Editing a nanobody against a halobacterial output domain-containing protein

The target was a halobacterial output domain-containing protein from Actinomycetes.

Target sequence, possibly a single domain: MIPPTWTAVHRDDDNELLGYLAPTADDGPHVVPTTVFGYHLADPSHVSDAVEVLESTGLSYLADRWELTIDSHPEPITVQIVEASPGYVTVQSIDYGYAGGYGTCFTLETPTDDCLQRR

Starting nanobody, numbered sequentially along the chain: EVQLVESGGGLVQPGGSLTLSCAASGSTNYIVIEAWYRQAPGKKRELVAGISGKGSVSYMDSVKGRFTISRDNAKNSVYLQMNSLRAEDTAVYYCTALNSYRQVMPNRTYWGQGTLVTVSS

The predicted pose of the binder on its target:
Amino acid sequence: MIPPTWTAVHRDDDNELLGYLAPTADDGPHVVPTTVFGYHLADPSHVSDAVEVLESTGLSYLADRWELTIDSHPEPITVQIVEASPGYVTVQSIDYGYAGGYGTCFTLETPTDDCLQRR
Amino acid sequence: EVQLVESGGGLVQPGGSLTLSCAASGSTNYIVIEAWYRQAPGKKRELVAGISGKGSVSYMDSVKGRFTISRDNAKNSVYLQMNSLRAEDTAVYYCTALNSYRQVMPNRTYWGQGTLVTVSS
């Protein structure tokens, strides 16, 4: 579940949820722009700059290829995002090398950790 | 020298409304007022709402639907309309700005002195 202390960013013209601003450990004015599943898109910056990262990125990352690491498989699995919500993200294997099979789905809690990486 | 001045705080009953204002004065070229933060006693300062130059907005979950951030570029001012106020909204509210001309003045952050909002049940 995305923490309630993160702020949701909505695009001005269509009110589309673009992602979140995560607080940093310090008490300063810097935040981290994240995807709708909590993946860090850029280094910490001022609020207006972080929102602009989300504005320029849009939701384009949903169509990207991602890599999933799981304990039962020694190499990262190539996956696509098939569903995202505030509580979870579902990814689907598009990796012919994965013994668990092409098309296998994995559901991850948000915010995602290092197990899901942008390719 | 740039100063941010918050106004509009006060004492209000639960369910009430307040409008906070933040205005920049002084040498305001390249000053972008961008956000409202709040800090309640014994709590960490938290981002309440933010606004980009293009007008995209960000809100914390607990205020979404009740608070509205807006900008008036002609007045170089940013507002926070707070409706349906609750006791947990009690805090000192701060606006923030940055100098967008970073190549000349890196790490140039401005904070207002804060305006107190008290929601008394």
């Amino acid at each position: 579940m995305i923490p309630p202390t993160w702020t949701a960013v909505h695009r001005d013209d269509d009110n589309e949820l673009l992602g979140y601003l995560a607080p940093t450990a310090d008490d300063g004015p810097h935040v981290v722009p994240t995807t709708v599943f909590g993946y860090h898109l850029a280094d910490p910056s001022h609020v207006s700059d972080a929102v602009e990262v989300l504005e320029s990125t849009g939701l384009s990352y949903l169509a990207d290829r991602w890599e999933l690491t799981i304990d039962s498989h020694p190499e990262p699995i190539t996956v696509q995002i098939v569903e995202a919500s505030p509580g979870y993200v579902t990814v689907q294997s598009i990796d012919y090398g994965y013994a668990g099979g092409y098309g296998t789905c994995f559901t991850l809690e948000t915010p995602t950790d290092d197990c899901l990486q942008r390719r | 020298e740039v100063q941010l001045v918050e106004s509009g705080g006060g004492l209000v009953q639960p369910g009430g409304s307040l409008t906070l204002s933040c205005a920049a004065s002084g040498s305001t070229n390249y000053i972008v007022i961008e956000a409202w933060y709040r800090q309640a006693p014994g709590k960490k300062r938290e981002l309440v709402a933010g606004i980009s130059g293009k007008g995209s907005v960000s809100y914390m979950d607990s205020v979404k639907g009740r608070f509205t951030i807006s900008r008036d570029n002609a007045k170089n001012s940013v507002y926070l309309q707070m409706n349906s106020l609750r006791a947990e909204d009690t805090a000192v509210y701060y606006c923030t700005a940055l100098n967008s001309y970073r190549q000349v003045m890196p790490n140039r952050t401005y904070w207002g002195q804060g305006t107190l909002v008290t929601v008394s049940s």

All structures here were predicted, and every outcome rests on a computed assessment of the interface, not a measurement.

1. The first design made G53D, S58G and Y59S in the binder's CDR2. Gly53 had grazed target Glu52, Ser58 had hydrogen-bonded to target Thr7 and Ala8 and touched Val9, and Tyr59 had paired backbones with target Ala8. The design ranked far below the starting nanobody, which remained the incumbent. No reliable pose emerged; an acid near target Glu52 or a loosened CDR2 strand may have been responsible.

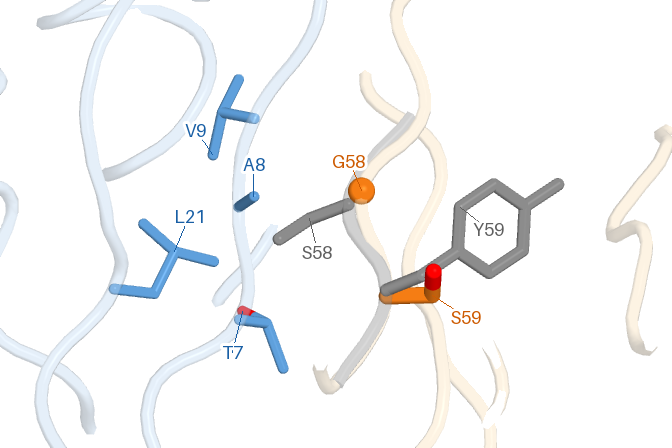
S58G and Y59S on the starting pose near target Thr7, Ala8 and Val9, with old side chains gray, new ones orange and target residues blue. These views use one predicted model apiece and draw its polar contacts as dashes; the text goes by what most predictions agree on, which may be fewer bonds.

2. Next came S52T in CDR2 and N107W in CDR3. Binder Ser52 had touched target Val51 and hydrogen-bonded to Glu55, while binder Asn107 had no regular partner. Predicted binding was greatly reduced. The binder could not be placed confidently, so crowding by threonine's extra methyl group is only a guess.

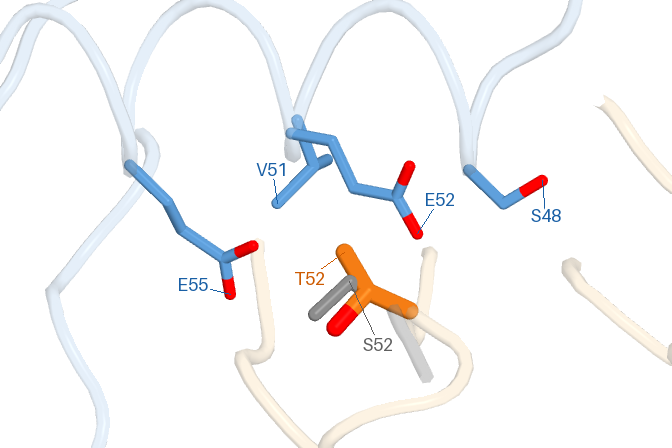
S52T on the starting pose, beside target Val51 and Glu55.

3. This design combined E34M in CDR1 with S52T and S58L. Binder Glu34 had lain against target His46 and Val47, hydrogen-bonding to His46, Ser48 and the backbone of Val47 and Ser48; the serines had bonded to target Glu55, Thr7 and Ala8. It ranked far lower and had no dependable pose. Methionine cannot replace a carboxylate's hydrogen bonds, though any of the edits could have contributed.

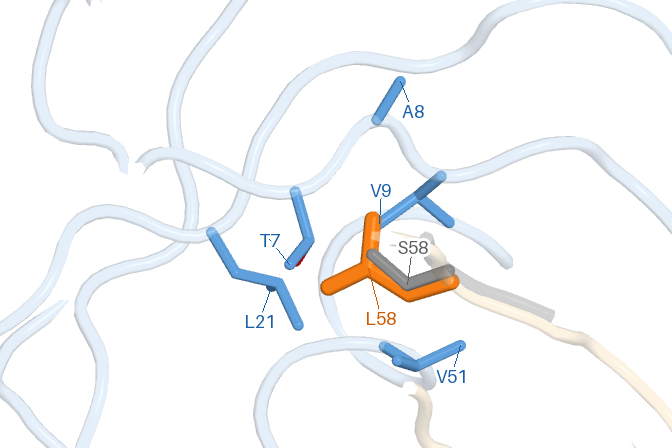
S58L on the starting pose, near target Thr7, Val9 and Leu21.

4. S56T in CDR2 accompanied R102P and T109D in CDR3. Binder Ser56 had hydrogen-bonded to target Asp12 and Glu55, Arg102 had formed a salt bridge with target Asp49, and Thr109 had contacted target Pro29 and His46. Predicted binding improved, and all three edits passed into the new incumbent. Thr56 kept the bond to target Glu55 and added packing against Val51, Asp109 still engaged target Pro29 and His46, and Pro102 made no lasting contact. The added packing may have helped, as may a new backbone bond from binder Gly53 to target Ser48, but no edit was isolated.

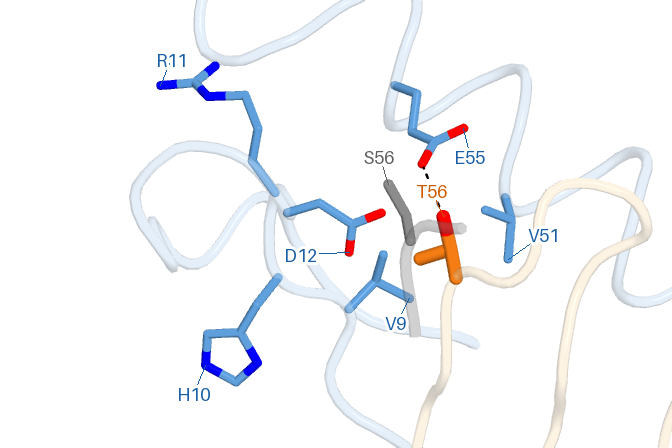
S56T among target Asp12, Val51 and Glu55.

5. E34A, K54Q and A97L followed. Binder Glu34 had held target residues His46 to Ser48, Lys54 in CDR2 had a salt bridge to target Glu52, and Ala97 in CDR3 had brushed target His46. The design fell far below the incumbent, without a trustworthy pose. Removing both the carboxylate and the salt bridge plausibly cost too much polar anchoring.

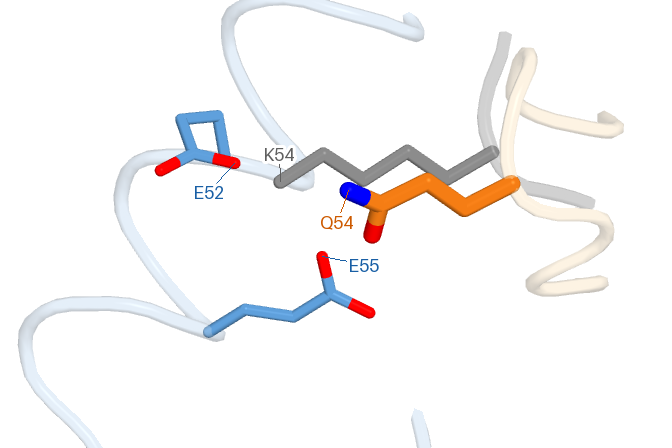
K54Q on the incumbent's pose, facing target Glu52 and Glu55.

6. This design carried S58R, Y59N and D109S. Binder Ser58 and Tyr59 had bonded to the target strand at Thr7 and Ala8, and Asp109 had met target Pro29 and His46. Predicted binding was sharply reduced. No clear pose was found; arginine may have been hard to accommodate beside the strand, or serine a poorer partner for target His46.

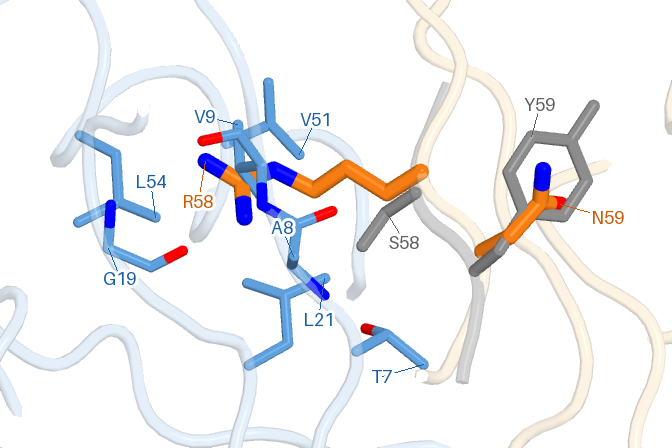
S58R and Y59N on the incumbent's pose, near target Thr7, Ala8, Val9 and Leu21.

7. T56A and Y59H came with T96V in CDR3. Binder Thr56 had touched target Val51 and bonded to Glu55, Tyr59 had paired with target Ala8, and Thr96 had rested on target Pro29. The result ranked far lower. Val96 kept its contact, but Ala56 lost the hydrogen bond and target Val51, His59 hardly reached target Ala8, and binder Lys54 lost its salt bridge. Despite some gains elsewhere, this suggests a weaker CDR2 attachment.

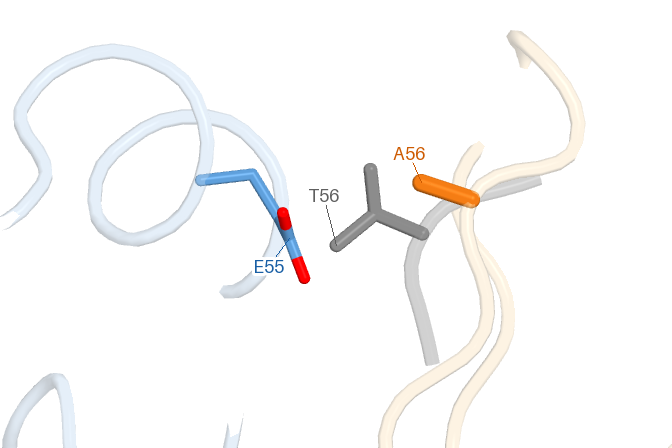
T56A beside target Glu55, with the old binder laid onto the new pose.

8. E34M was paired with S58N, altering the binder's hydrogen-bonding partners for target Val47 and Ser48 and for target Thr7 and Ala8. A large reduction in predicted binding followed, and the pose was uncertain. Keeping position 58 polar was apparently not enough in this combination.

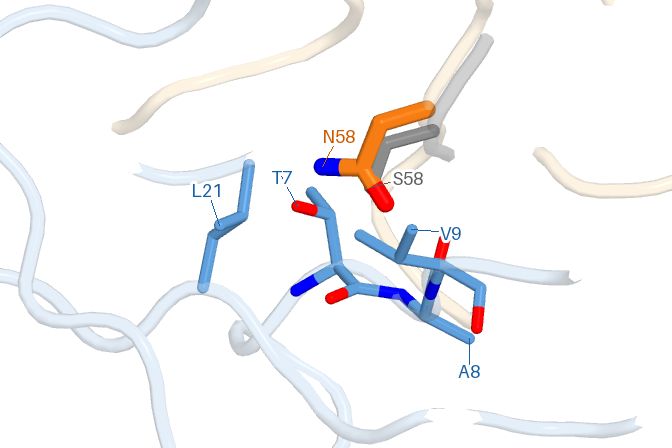
S58N on the incumbent's pose, near target Thr7 and Ala8.

9. E34M and S58L replaced those same two hydrogen-bonding residues, both with hydrophobic side chains. This design ranked far lower, with no settled pose. The shared E34M was a natural suspect, although position 58 had changed alongside it each time.

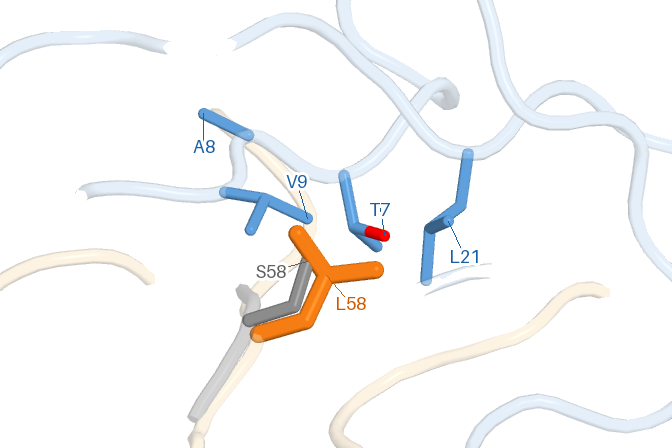
S58L on the incumbent's pose, near target Thr7, Val9 and Leu21.

10. E34L and A97G changed the binder glutamate bonded to target Val47 and Ser48 and the alanine skimming target His46. Predicted binding was much reduced. No convincing complex formed, possibly because leucine cannot accept hydrogen bonds from the target backbone; glycine might also have loosened the base of CDR3.

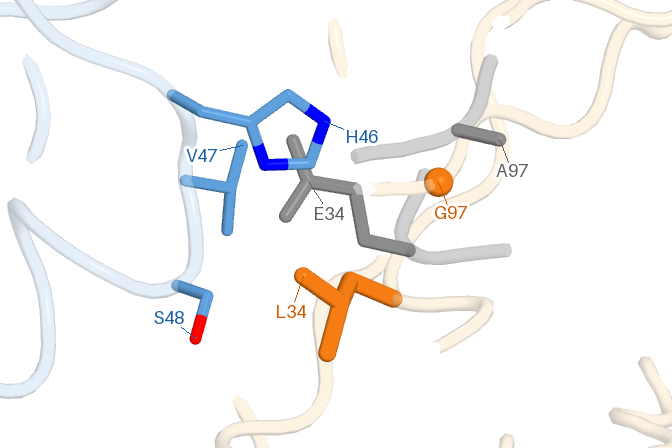
E34L and A97G near target His46, Val47 and Ser48.

11. E34Q, S58F and Y59Q altered the binder residues bonded to target Val47, Ser48, Thr7 and Ala8. The design ranked far beneath the incumbent. In a shifted pose, Phe58 lay against target Thr7, Val9, Leu21, Val47 and Val51, and Gln59 kept the backbone pairing, but Gln34 had no stable contact. The bulky ring may have displaced the binder, or a neutral amide may have been a poor substitute for glutamate.

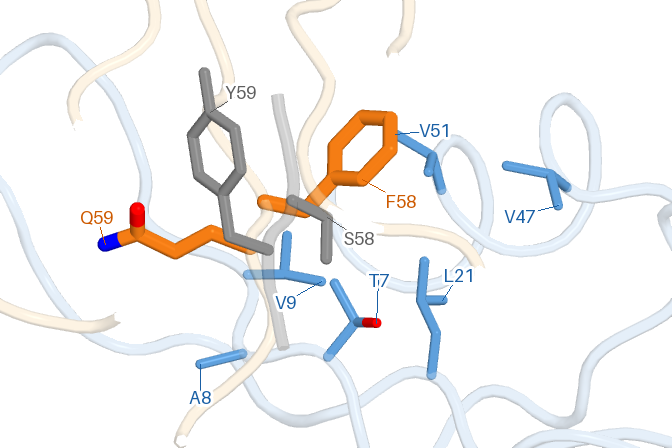
S58F and Y59Q with target Thr7, Ala8, Val9, Leu21, Val47 and Val51.

12. G53Q joined S58L. The backbone of binder Gly53 had bonded to target Ser48, and Ser58 to target Thr7 and Ala8. This design ranked higher and became the incumbent. Gln53 kept the backbone bond, while Leu58 packed against target Thr7 and Leu21, which binder Leu47 no longer touched; binder Tyr59 lost its backbone pairing. Leucine plausibly suited this largely nonpolar patch, though G53Q may share the credit. Its acceptance here pointed toward E34M as the problem in design 9.

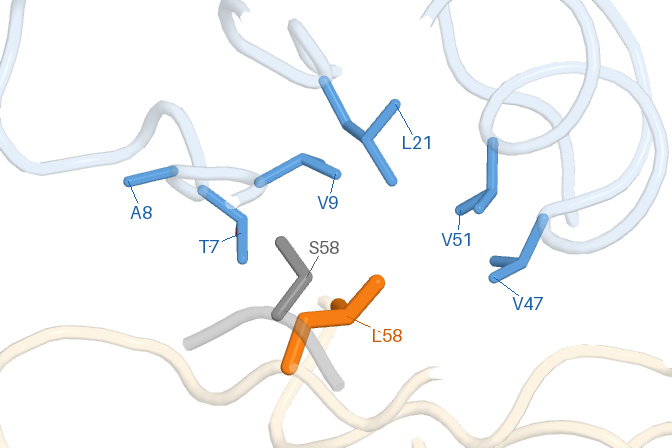
S58L among target Thr7, Val9, Leu21 and Val47.

13. K54N, L58G and Y59F were made together. Binder Lys54 had paired with target Glu52, Leu58 had covered target Thr7 and Leu21, and Tyr59 had just reached target Thr7. Predicted binding was strongly reduced. Asn54 and Gly58 scarcely met the target, although Phe59 regained the backbone bond to target Ala8. The lost salt bridge and packing probably outweighed the recovered hydrogen bonds.

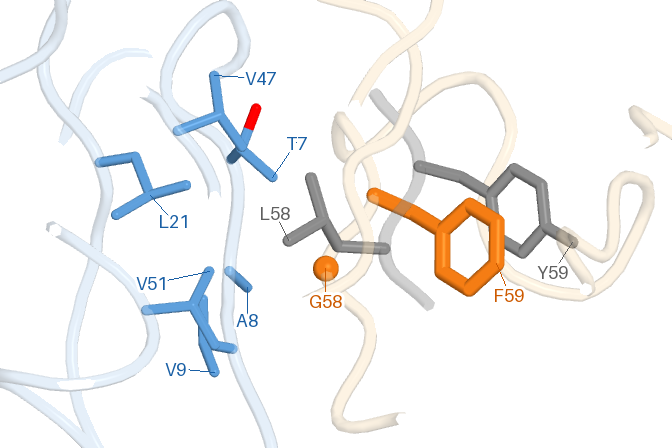
L58G and Y59F near target Thr7, Ala8, Val9 and Leu21.

14. V32N in CDR1 and N107W replaced binder residues with no consistent target contact. The design ranked lower. Asn32 remained unengaged, Trp107 leaned on target His30, and binder Glu34 gained a bond to target His46. These contacts do not explain the decline.

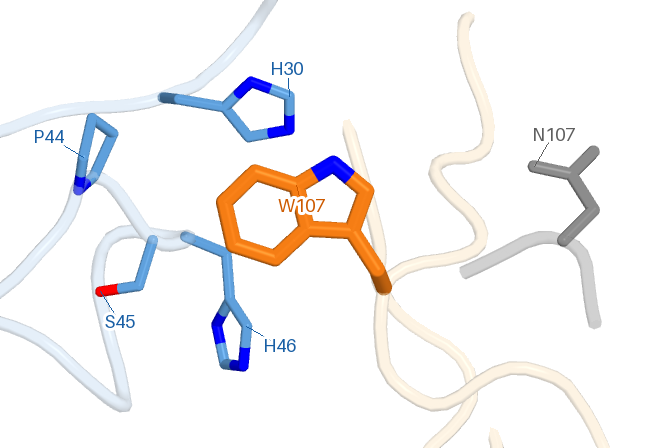
N107W near target His30 and His46, with the old binder laid onto the new pose.

15. Q53S came with L98S in CDR3. Binder Gln53 had bonded through its backbone to target Ser48, and Leu98 had sat against target His46. Predicted binding was essentially unchanged, so the incumbent stayed. The serines preserved both contacts, suggesting that neither larger side chain was essential.

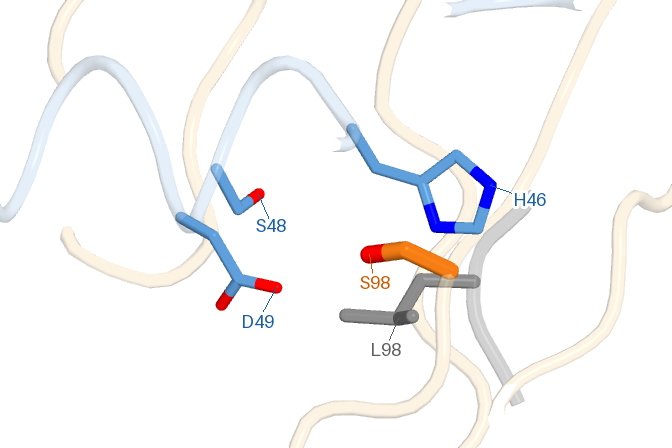
L98S beside target His46, Ser48 and Asp49.

16. R108N and D109P edited neighbours in CDR3. The backbone of binder Arg108 had bonded to target His46, while Asp109 had touched target Pro29 and bonded to His30 and His46. The design ranked far lower. The binder moved, leaving Pro109 against target Tyr88 and Asn108 grazing target Thr107. Proline lacks the carboxylate and restricts the backbone, so it may have undone the histidine contacts, but R108N cannot be excluded.

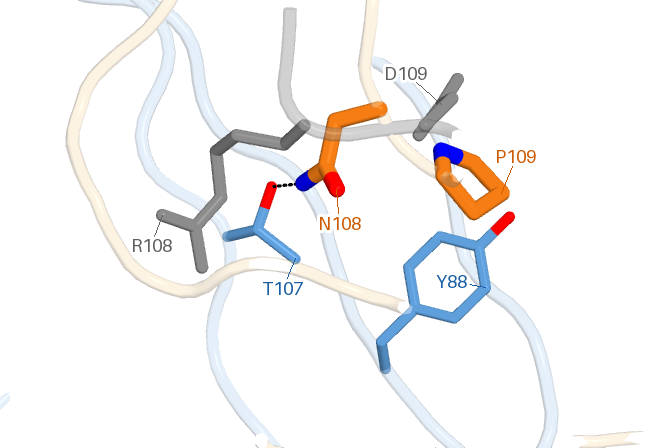
R108N and D109P near target Tyr88 and Thr107, with the old binder laid onto the new pose.

17. V57L in CDR2 accompanied L98D. Binder Val57 had no persistent contact, and Leu98 had touched target His46. The design ranked about level with the incumbent, which was kept. Leu57 stayed unengaged, while Asp98 added a hydrogen bond to target His46 but sat near target Asp49. The bond and the charge repulsion may have offset each other.

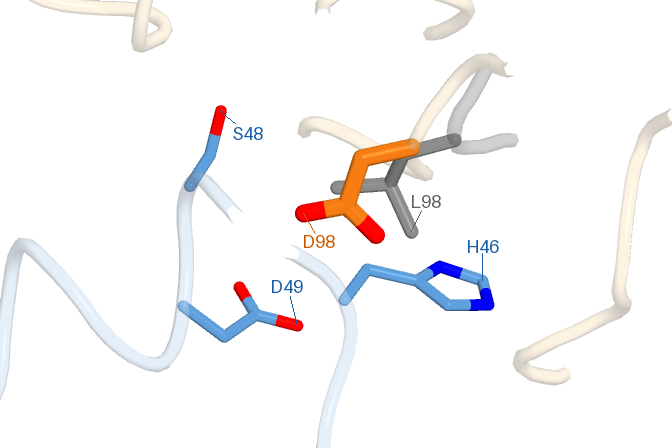
L98D beside target His46, Ser48 and Asp49.

18. T56Q and L98E replaced the binder threonine contacting target Val51 and Glu55 and the leucine against target His46. Predicted binding was reduced. Gln56 kept a bond to target Glu55 and reached His10 and Asp12, but left Val51. Binder Glu98 still touched target His46 and approached Asp49. Since Asp98 had been tolerated, charge alone seems insufficient; the lost packing at 56, or repulsion without a compensating hydrogen bond, may explain the result.

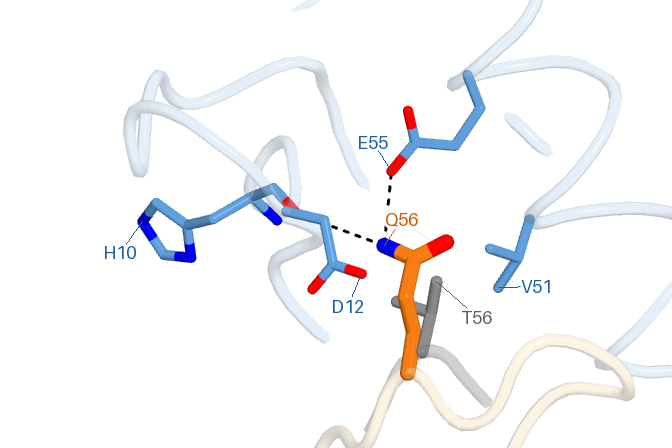
T56Q among target His10, Asp12, Val51 and Glu55.

The best overall was design 12, carrying G53Q, S56T, S58L, R102P and T109D. It ranked far higher than the starting nanobody, and its interface was predicted with confidence.

Final sequence: EVQLVESGGGLVQPGGSLTLSCAASGSTNYIVIEAWYRQAPGKKRELVAGISQKGTVLYMDSVKGRFTISRDNAKNSVYLQMNSLRAEDTAVYYCTALNSYPQVMPNRDYWGQGTLVTVSS

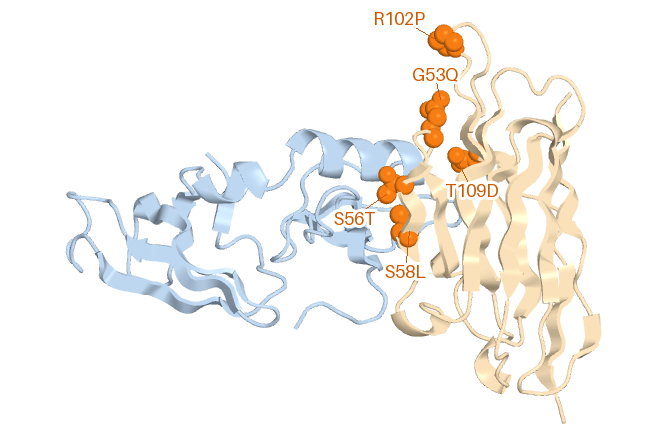
The final complex, with the target pale blue, the binder pale orange and side chains that differ from the start as orange spheres.

The predictions favored a binder with glutamate at 34, hydrogen-bonded to target Val47 and Ser48; every design replacing it ranked far lower, though always with other edits. In CDR2 they favored a small serine at 52, lysine at 54 opposite target Glu52, threonine at 56 spanning target Val51 and Glu55, and leucine at 58 against target Thr7 and Leu21. In CDR3 they favored aspartate at 109, bonded to target His30 and His46, while binder Tyr37, Thr96 and Trp111 packed around target Pro29. Binder positions 53, 57 and 98 tolerated some change, and the salt bridge from 102 appeared dispensable. As far as combined edits can show, the changes to avoid were removing the carboxylate at 34 or the positive charge at 54, giving up the packing at 56, and placing glycine or a very bulky residue at 58, tryptophan at 107 or proline at 109.